The starting design was an antibody Fv, made up of a VH and a VL chain, and its target was a Kazal-like domain-containing protein from Protacanthopterygii. The Fv had no reliably defined position on that target.

Target sequence: MFVCILNVVSLYQRQCFPMCYNYQLPGCPFNFEPVCGSNGVTYANECVLCDTIRETRRKILIVKCGPC

Starting design: VH: QVQLQQSGAELVRPGASVTLSCKASGYNISYLDIHWVKQTPVHGLEWIGTIRLGKGTTAYNQKFKGKAILTAGKSSSTAYMELRSLTSEDSAVYYCTGEYGGAIYWGQGTLVTVSA VL: DVVMTQTPLSLPVSLGDQASISCRSSQSLVNSNGNNLLHWYLQKPGQSPNLLIYKASNRASGVPDRFSGSGSGTDFTLKISRVEAEDLGVYFCSQGLQRPYTFGGGTKLEIK

The predicted pose of the binder on its target:
Amino acid sequence: MFVCILNVVSLYQRQCFPMCYNYQLPGCPFNFEPVCGSNGVTYANECVLCDTIRETRRKILIVKCGPC
Amino acid sequence: QVQLQQSGAELVRPGASVTLSCKASGYNISYLDIHWVKQTPVHGLEWIGTIRLGKGTTAYNQKFKGKAILTAGKSSSTAYMELRSLTSEDSAVYYCTGEYGGAIYWGQGTLVTVSA
Amino acid sequence: DVVMTQTPLSLPVSLGDQASISCRSSQSLVNSNGNNLLHWYLQKPGQSPNLLIYKASNRASGVPDRFSGSGSGTDFTLKISRVEAEDLGVYFCSQGLQRPYTFGGGTKLEIK
Repeated sequence: MFVCILNVVSLYQRQCFPMCYNYQLPGCPFNFEPVCGSNGVTYANECVLCDTIRETRRKILIVKCGPC
Repeated sequence: QVQLQQSGAELVRPGASVTLSCKASGYNISYLDIHWVKQTPVHGLEWIGTIRLGKGTTAYNQKFKGKAILTAGKSSSTAYMELRSLTSEDSAVYYCTGEYGGAIYWGQGTLVTVSA
Repeated sequence: DVVMTQTPLSLPVSLGDQASISCRSSQSLVNSNGNNLLHWYLQKPGQSPNLLIYKASNRASGVPDRFSGSGSGTDFTLKISRVEAEDLGVYFCSQGLQRPYTFGGGTKLEIK
């Protein structure tokens, strides 16, 4: 399930909110399901992206399902 | 480039404890999860647990609770695993592995031999 | 626990042969995004495991296109179109869907 927006500044690039409420267990899964963040960084999975959001307090959306 | 460097081989006696280390370099410590994996000929690869470097939060395979204790170095990029009350069943190669930058990295493995 | 069953346990080949390795899970590996959380690793002699295929069919960076993965749900296959000497070793499947994360028992690819 994806909650997504069209970003007019990025020429209608589709950007999706990571489902961070799903990642309340300690540690992220031992699983390679990469996503590309709106900051141009590839994350190993959505859990890692969500942990990065919490730690940096920066808004990062998913722009691609897979590596950047 | 991320590298995971593990501590050297251990020869230990039954009933003792041993602590293995896994030093990560080339990444931001705050979001690197380190997974520990046991390899034996009989059981193959078994996931032991996960620790998040920087925070020290852990998750364990229930099979290894009480056997393995995962900790993280406070000021370093090092994960530690203590194996308690060693028996011959603990003789194995132990790997650390982590995911960063769209890739998966494995340490070189640490051989633990438990011998009377 | 999700049980991962690989066949065959040993796969002797001549260089240049096609090879096919099967992995079966005791339950579906499809997550809520529709992804099959089945991964393949190769452990070459004397080395640690190395990721080969992720999400059933995606080659990891640097993996030659002679490797292909397929399947969904509970049945997965790794194929090597033309085996080279550097492909020898033990192949493992793994599931990343739920804890404890589990591995298949391995398939040894070796020269006959």

All structures and changes in binding described here were computed, and none was measured in a laboratory. Residues are numbered sequentially along each chain, not by an antibody numbering scheme. Each round edited the parent sequence, meaning the best design up to that point, and was judged against it.

Round 1 applied VH S30W in CDR-H1, and binding to the target was predicted to be reduced. A small polar side chain gave way to a bulky aromatic one, but neither design settled into a clear pose, so no contact could explain the decline.

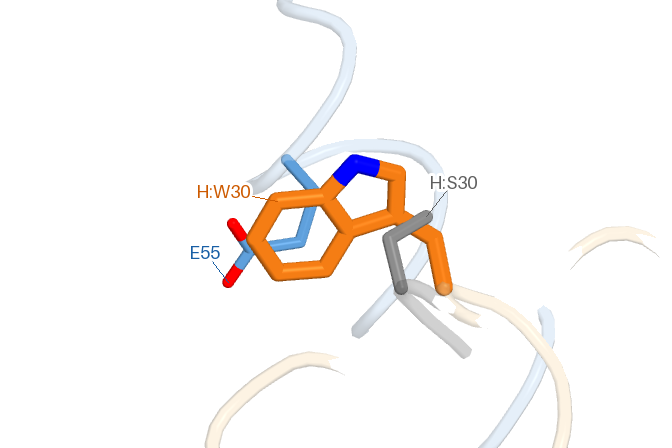
VH S30W near target E55, with the old side chain in gray, the new one in orange and the target in blue. Only one of the repeated predictions is pictured each time, with dashes for its possible hydrogen bonds; the discussion ignores those that don't recur across predictions.

In round 2, modelled binding by the VL L37F variant trailed that of the parent sequence. This CDR-L1 edit kept the position hydrophobic while adding a rigid ring. The placement of the Fv remained uncertain, leaving the cause open.

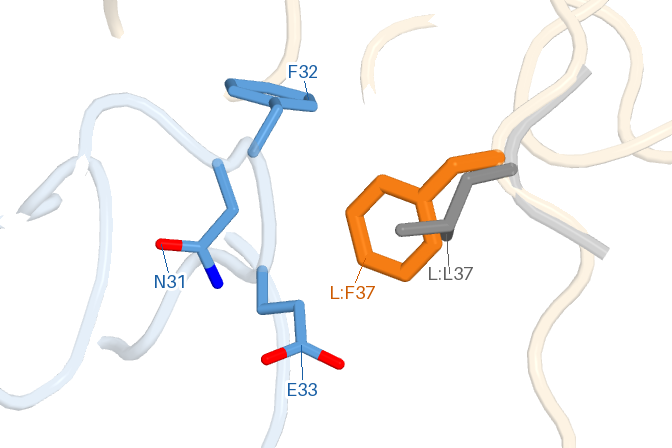
VL L37F with target N31, F32 and E33, the old binder overlaid on the new pose.

The VL Y54V variant of round 3 was predicted to lose affinity. It replaced a framework tyrosine with a short, branched side chain, again without yielding a pose that could be interpreted.

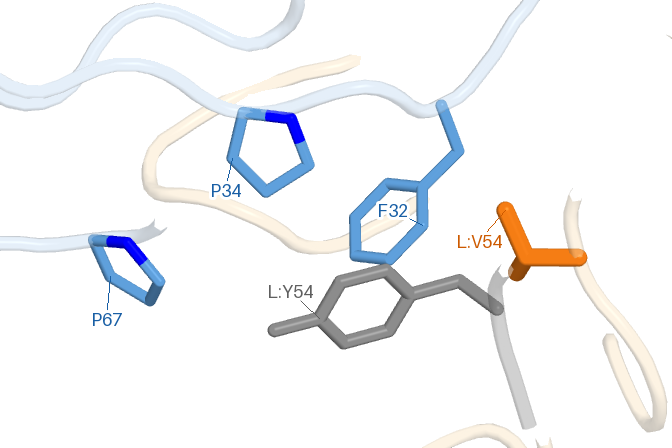
VL Y54V with target F32, P34 and P67.

With VL R99Y and VL Y101V applied together in round 4, predicted binding was reduced. CDR-L3 lost a positive charge, and its aromatic ring in effect moved two positions earlier. The pose stayed unresolved, and neither edit could be singled out.

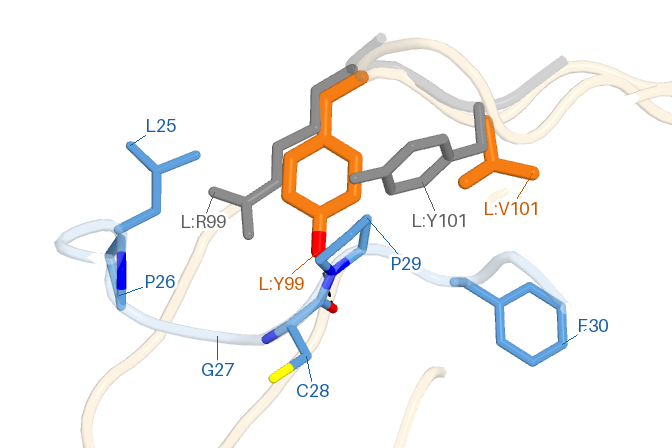
VL R99Y and VL Y101V beside the target loop from L25 to F30.

Round 5 paired VH I104Q with VL Y54W, and computed binding fell short of that of the parent sequence. One edit made a CDR-H3 position polar, and the other enlarged the framework aromatic. There were still no dependable contacts to read, and the starting design remained the parent sequence.

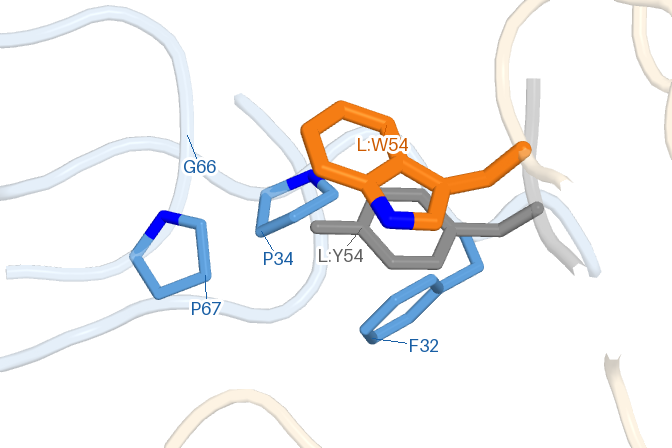
VL Y54W with target F32, P34, G66 and P67.

In round 6, the VH E99M variant was predicted to gain a great deal of affinity. The Fv now took up a defined pose, in which this CDR-H3 methionine lay against target F30, N31, F32 and A44. Glutamate is costly to bury without a charged or polar partner, whereas methionine is nonpolar and flexible enough to fit around aromatic rings. That difference probably let the Fv close onto this largely hydrophobic patch. The edit was carried forward.

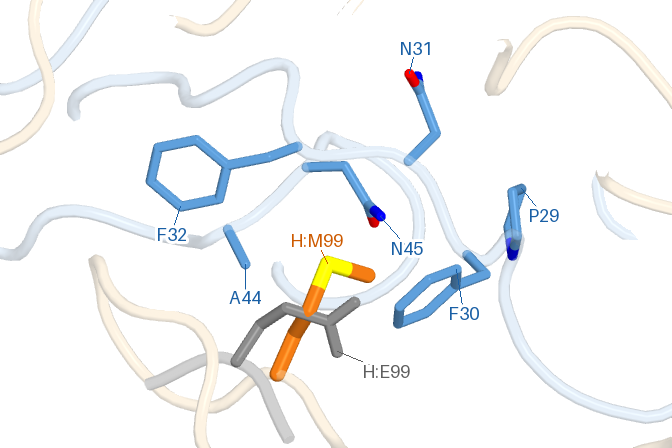
VH E99M with target P29, F30, N31, F32, A44 and N45.

With VL Y101H applied in round 7, binding was presumably maintained, as the prediction barely moved. The CDR-L3 tyrosine had packed against target P29 and F30 and hydrogen-bonded to the F30 backbone, and histidine did the same. Elsewhere, VH I104 reached target F30, and VL R99 bonded to the backbone of target C28. Either ring, each bearing a hydrogen-bond donor, seemed adequate here. With no clear advantage to histidine, the tyrosine was retained.

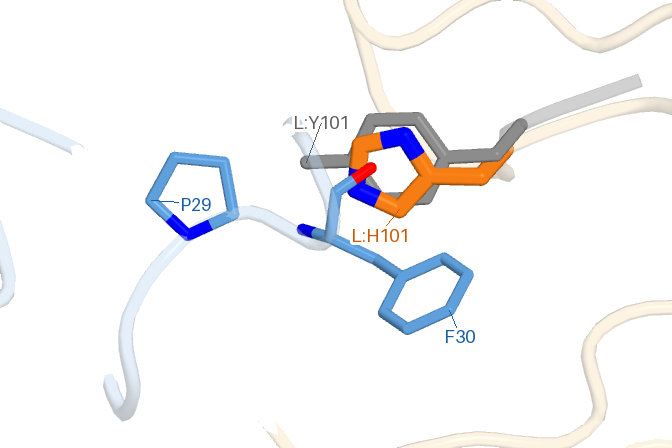
VL Y101H with target P29 and F30.

In round 8, modelled binding by the VL N33P variant resembled that of the parent sequence. Both asparagine and proline at this CDR-L1 position rested against target F2, although nearby VL N35 stopped packing on target E33. The position apparently did not depend on the asparagine amide. The edit was not kept.

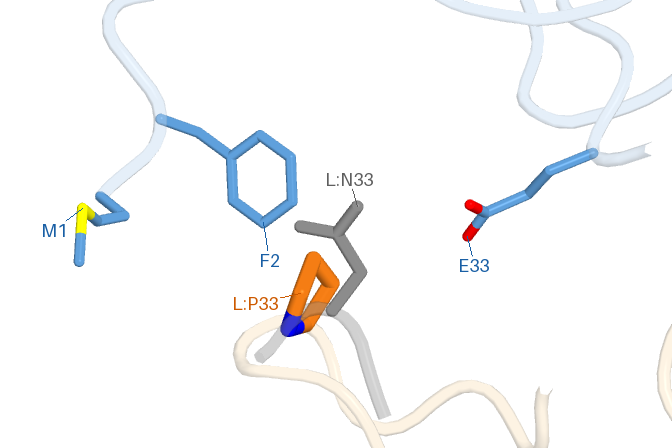
VL N33P with target M1, F2 and E33.

The VH I29S variant of round 9 gained affinity in the prediction. Neither isoleucine nor serine at this CDR-H1 position touched the target consistently, so the contacts did not explain the improvement. An indirect effect on the shape of the loop was one possibility. The edit joined VH E99M in the parent sequence.

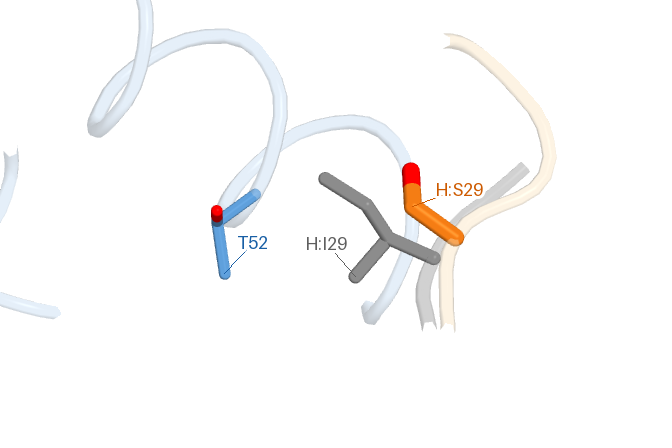
VH I29S with target T52.

With VL Y101G applied in round 10, computed binding was weakened. Glycine gave up both the packing on target P29 and F30 and the hydrogen bond to the F30 backbone. VH D33 also left target G27, and VH G102 lost its backbone bond to target T42, although VH I104 picked up target F30. Read alongside the tolerated histidine, this suggested that the position needed a side chain able to cover the loop and bond to it.

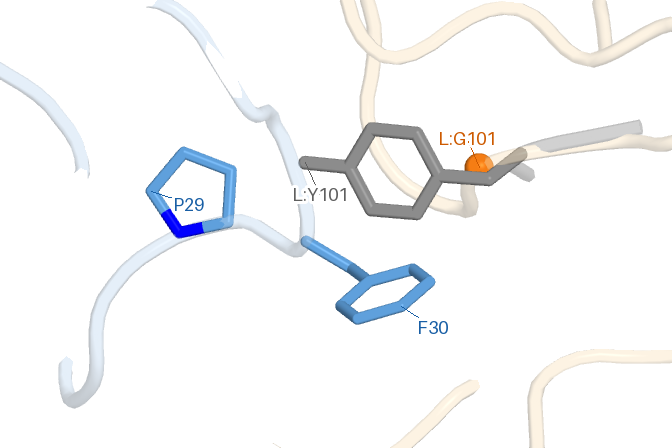
VL Y101G with target P29 and F30.

In round 11, predicted binding by the VL Y54L variant fell far behind that of the parent sequence. The tyrosine had spanned target F32, P34 and P67. Leucine still met F32 and P34 but missed P67, and VL H39 lost its hydrogen bond to target N31. Aromatic rings pack well against prolines, and leucine probably lacked the reach and flat face to substitute.

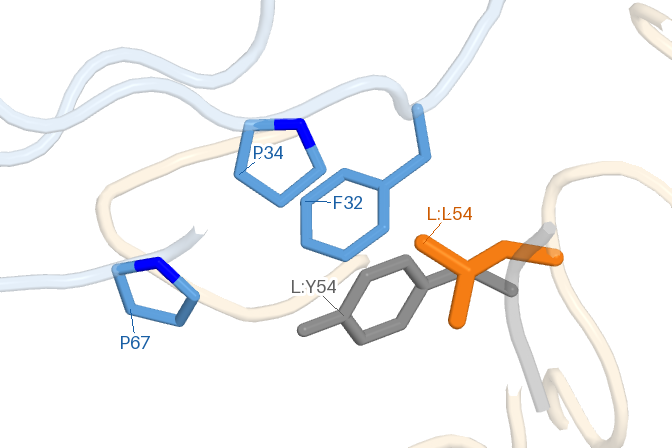
VL Y54L with target F32, P34 and P67.

The variant of round 12, carrying VH G102N and VH I104L in CDR-H3, was predicted to lose affinity. The glycine had formed a backbone-to-backbone hydrogen bond with T42, on a target strand, whereas asparagine only packed against that residue. At VH 104, the contact shifted from target F32 to F30. Glycine may have allowed a close backbone approach that asparagine hindered, but the effects of the two edits could not be separated.

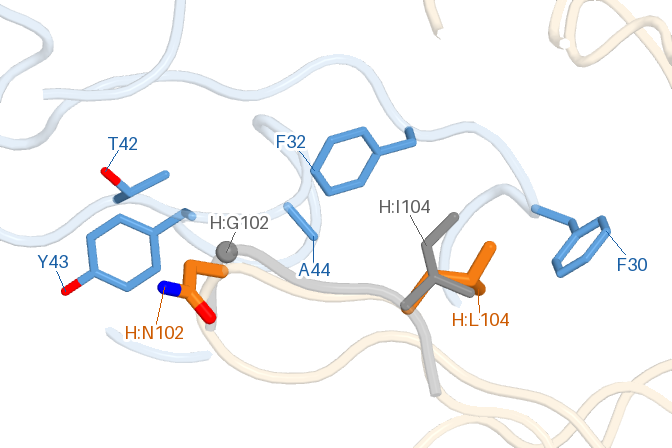
VH G102N and VH I104L with target F30, F32, T42, Y43 and A44.

With VL Y54I applied in round 13, modelled binding was reduced. Like leucine, isoleucine kept target F32 and P34 but did not reach P67, and the hydrogen bond from VL H39 to target N31 gave way to simple packing. New contacts, of VH I104 with target F30 and of VL N33 with target E33, may have made the decline milder than with leucine. Both results suggested that hydrophobicity alone could not replace the tyrosine.

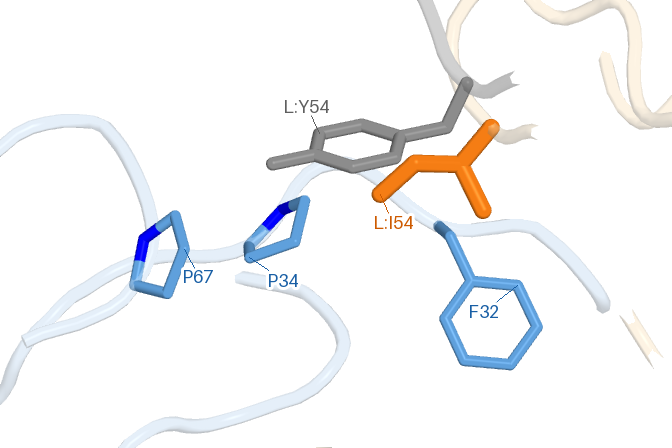
VL Y54I with target F32, P34 and P67.

Round 14 combined VH H35M in CDR-H1 with VH T97Y at the base of CDR-H3, and computed binding trailed that of the parent sequence by a wide margin. Both positions packed on target F30 before and after. However, VH D33 moved away from target G27 and from the like-charged D51, and the backbone bond between VH G102 and target T42 disappeared. The new side chains, particularly the bulky tyrosine, may have crowded F30 and displaced neighboring loops, though neither was tested alone.

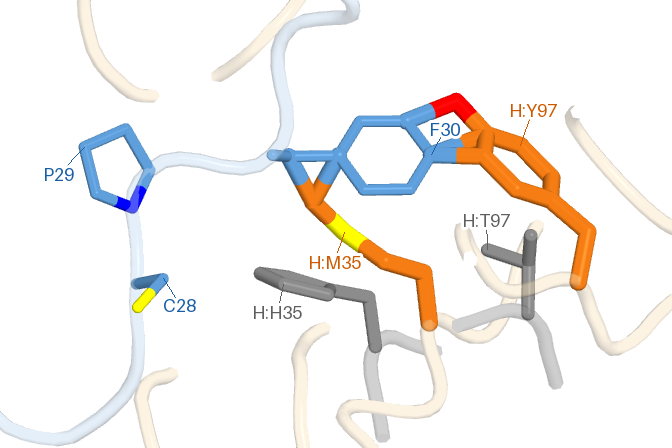
VH H35M and VH T97Y with target C28, P29 and F30.

In round 15, the variant with VH I104S and VL R99S was predicted to suffer a large loss of affinity. The isoleucine had packed on target F32, and the arginine had hydrogen-bonded to the backbone of target P26 and G27. Neither serine held a lasting contact, probably because it was too short. VH G101 also lost its backbone bond to target A44, and VH D33 drew away from target G27 and D51. New contacts from VH W47, R52 and T57 evidently did not compensate, and the share of each edit remained unknown.

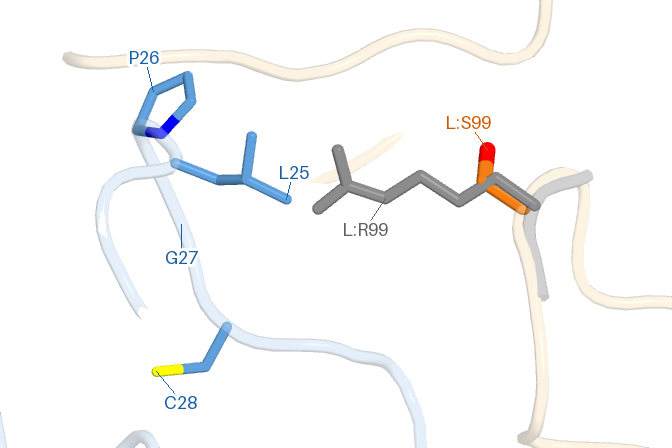
VL R99S with target L25, P26, G27 and C28.

With VL H39L applied in round 16, binding was expected to be reduced. The CDR-L1 histidine had hydrogen-bonded to target N31, while leucine, which has no polar side-chain group, only grazed target F32. The bond from VH G102 to target T42 and the packing of VL Y101 on target P29 were lost too, although VH S30 and VH R52 gained contacts with target E55 and G27, respectively. Target N31 appeared to favor a polar partner even between two phenylalanines.

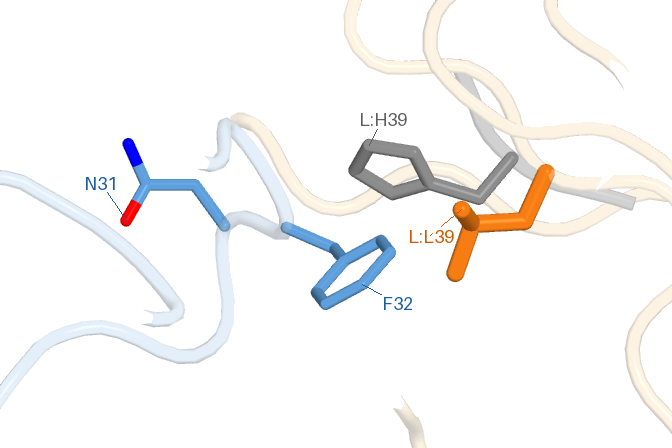
VL H39L with target N31 and F32.

Round 17 introduced VH Y31T in CDR-H1 and VH R52V in CDR-H2, and predicted binding surpassed that of the parent sequence. The tyrosine had only brushed target E55, and threonine made no consistent contact. The arginine had formed a salt bridge with target D51 but also lay close to the positively charged target R54, whereas valine lightly touched target P26 and G27. Relief of that repulsion may have outweighed the lost salt bridge, or smaller side chains may have let the loops settle better. Neither edit could be credited alone, and both were carried forward.

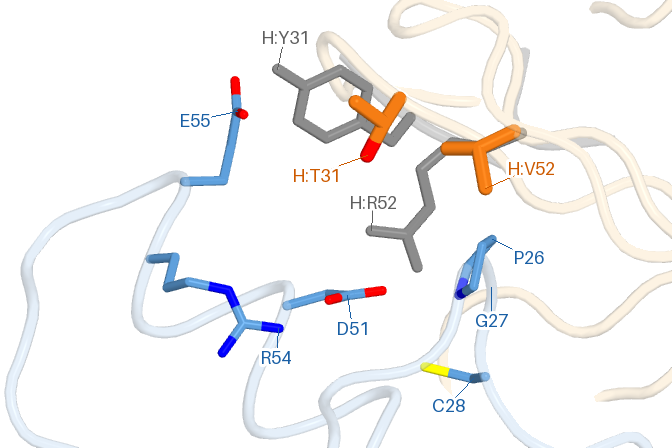
VH Y31T and VH R52V with target P26, G27, C28, D51, R54 and E55.

This was the best design overall, carrying VH I29S, Y31T, R52V and E99M with an unchanged VL. It was predicted to bind far better than the starting design, although its modelled interface was only moderately certain.

Final design: VH: QVQLQQSGAELVRPGASVTLSCKASGYNSSTLDIHWVKQTPVHGLEWIGTIVLGKGTTAYNQKFKGKAILTAGKSSSTAYMELRSLTSEDSAVYYCTGMYGGAIYWGQGTLVTVSA VL: DVVMTQTPLSLPVSLGDQASISCRSSQSLVNSNGNNLLHWYLQKPGQSPNLLIYKASNRASGVPDRFSGSGSGTDFTLKISRVEAEDLGVYFCSQGLQRPYTFGGGTKLEIK

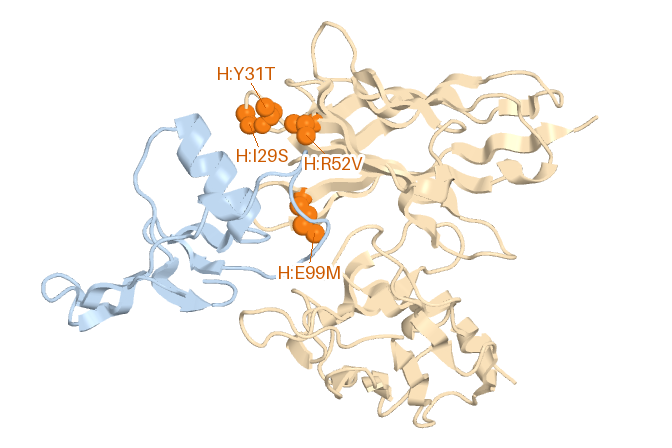
The final complex, with the target in pale blue, the binder in pale orange and the side chains that differ from the start as orange spheres.

Taken together, the predictions favored a binder that enclosed the target loop from P26 to P34, especially F30 and F32. Methionine in place of glutamate at VH 99 was the decisive edit. Around it, VH H35, T97 and W106 packed on target F30, while VH I104 and VL L51 met target F32. Tyrosine was preferred at VL 54, where it reached both target P34 and P67, and either tyrosine or histidine suited VL 101.

Polar contacts framed this core. VL H39 bonded to target N31, VL R99 to the backbone of target P26 and G27, VL N31 and N35 to target E33, and VH S30 to target E55. The glycines at VH 101 and 102 paired their backbones with those of target A44 and T42. The predictions also favored serine at VH 29, for unclear reasons, and threonine at VH 31 together with valine at VH 52.

They argued against a negative charge at VH 99, aliphatic side chains at VL 54, glycine at VL 101 and leucine at VL 39. More tentatively, because the edits came in pairs, they discouraged added bulk around target F30, a side chain at VH 102, and shortening VH 104 and VL 99.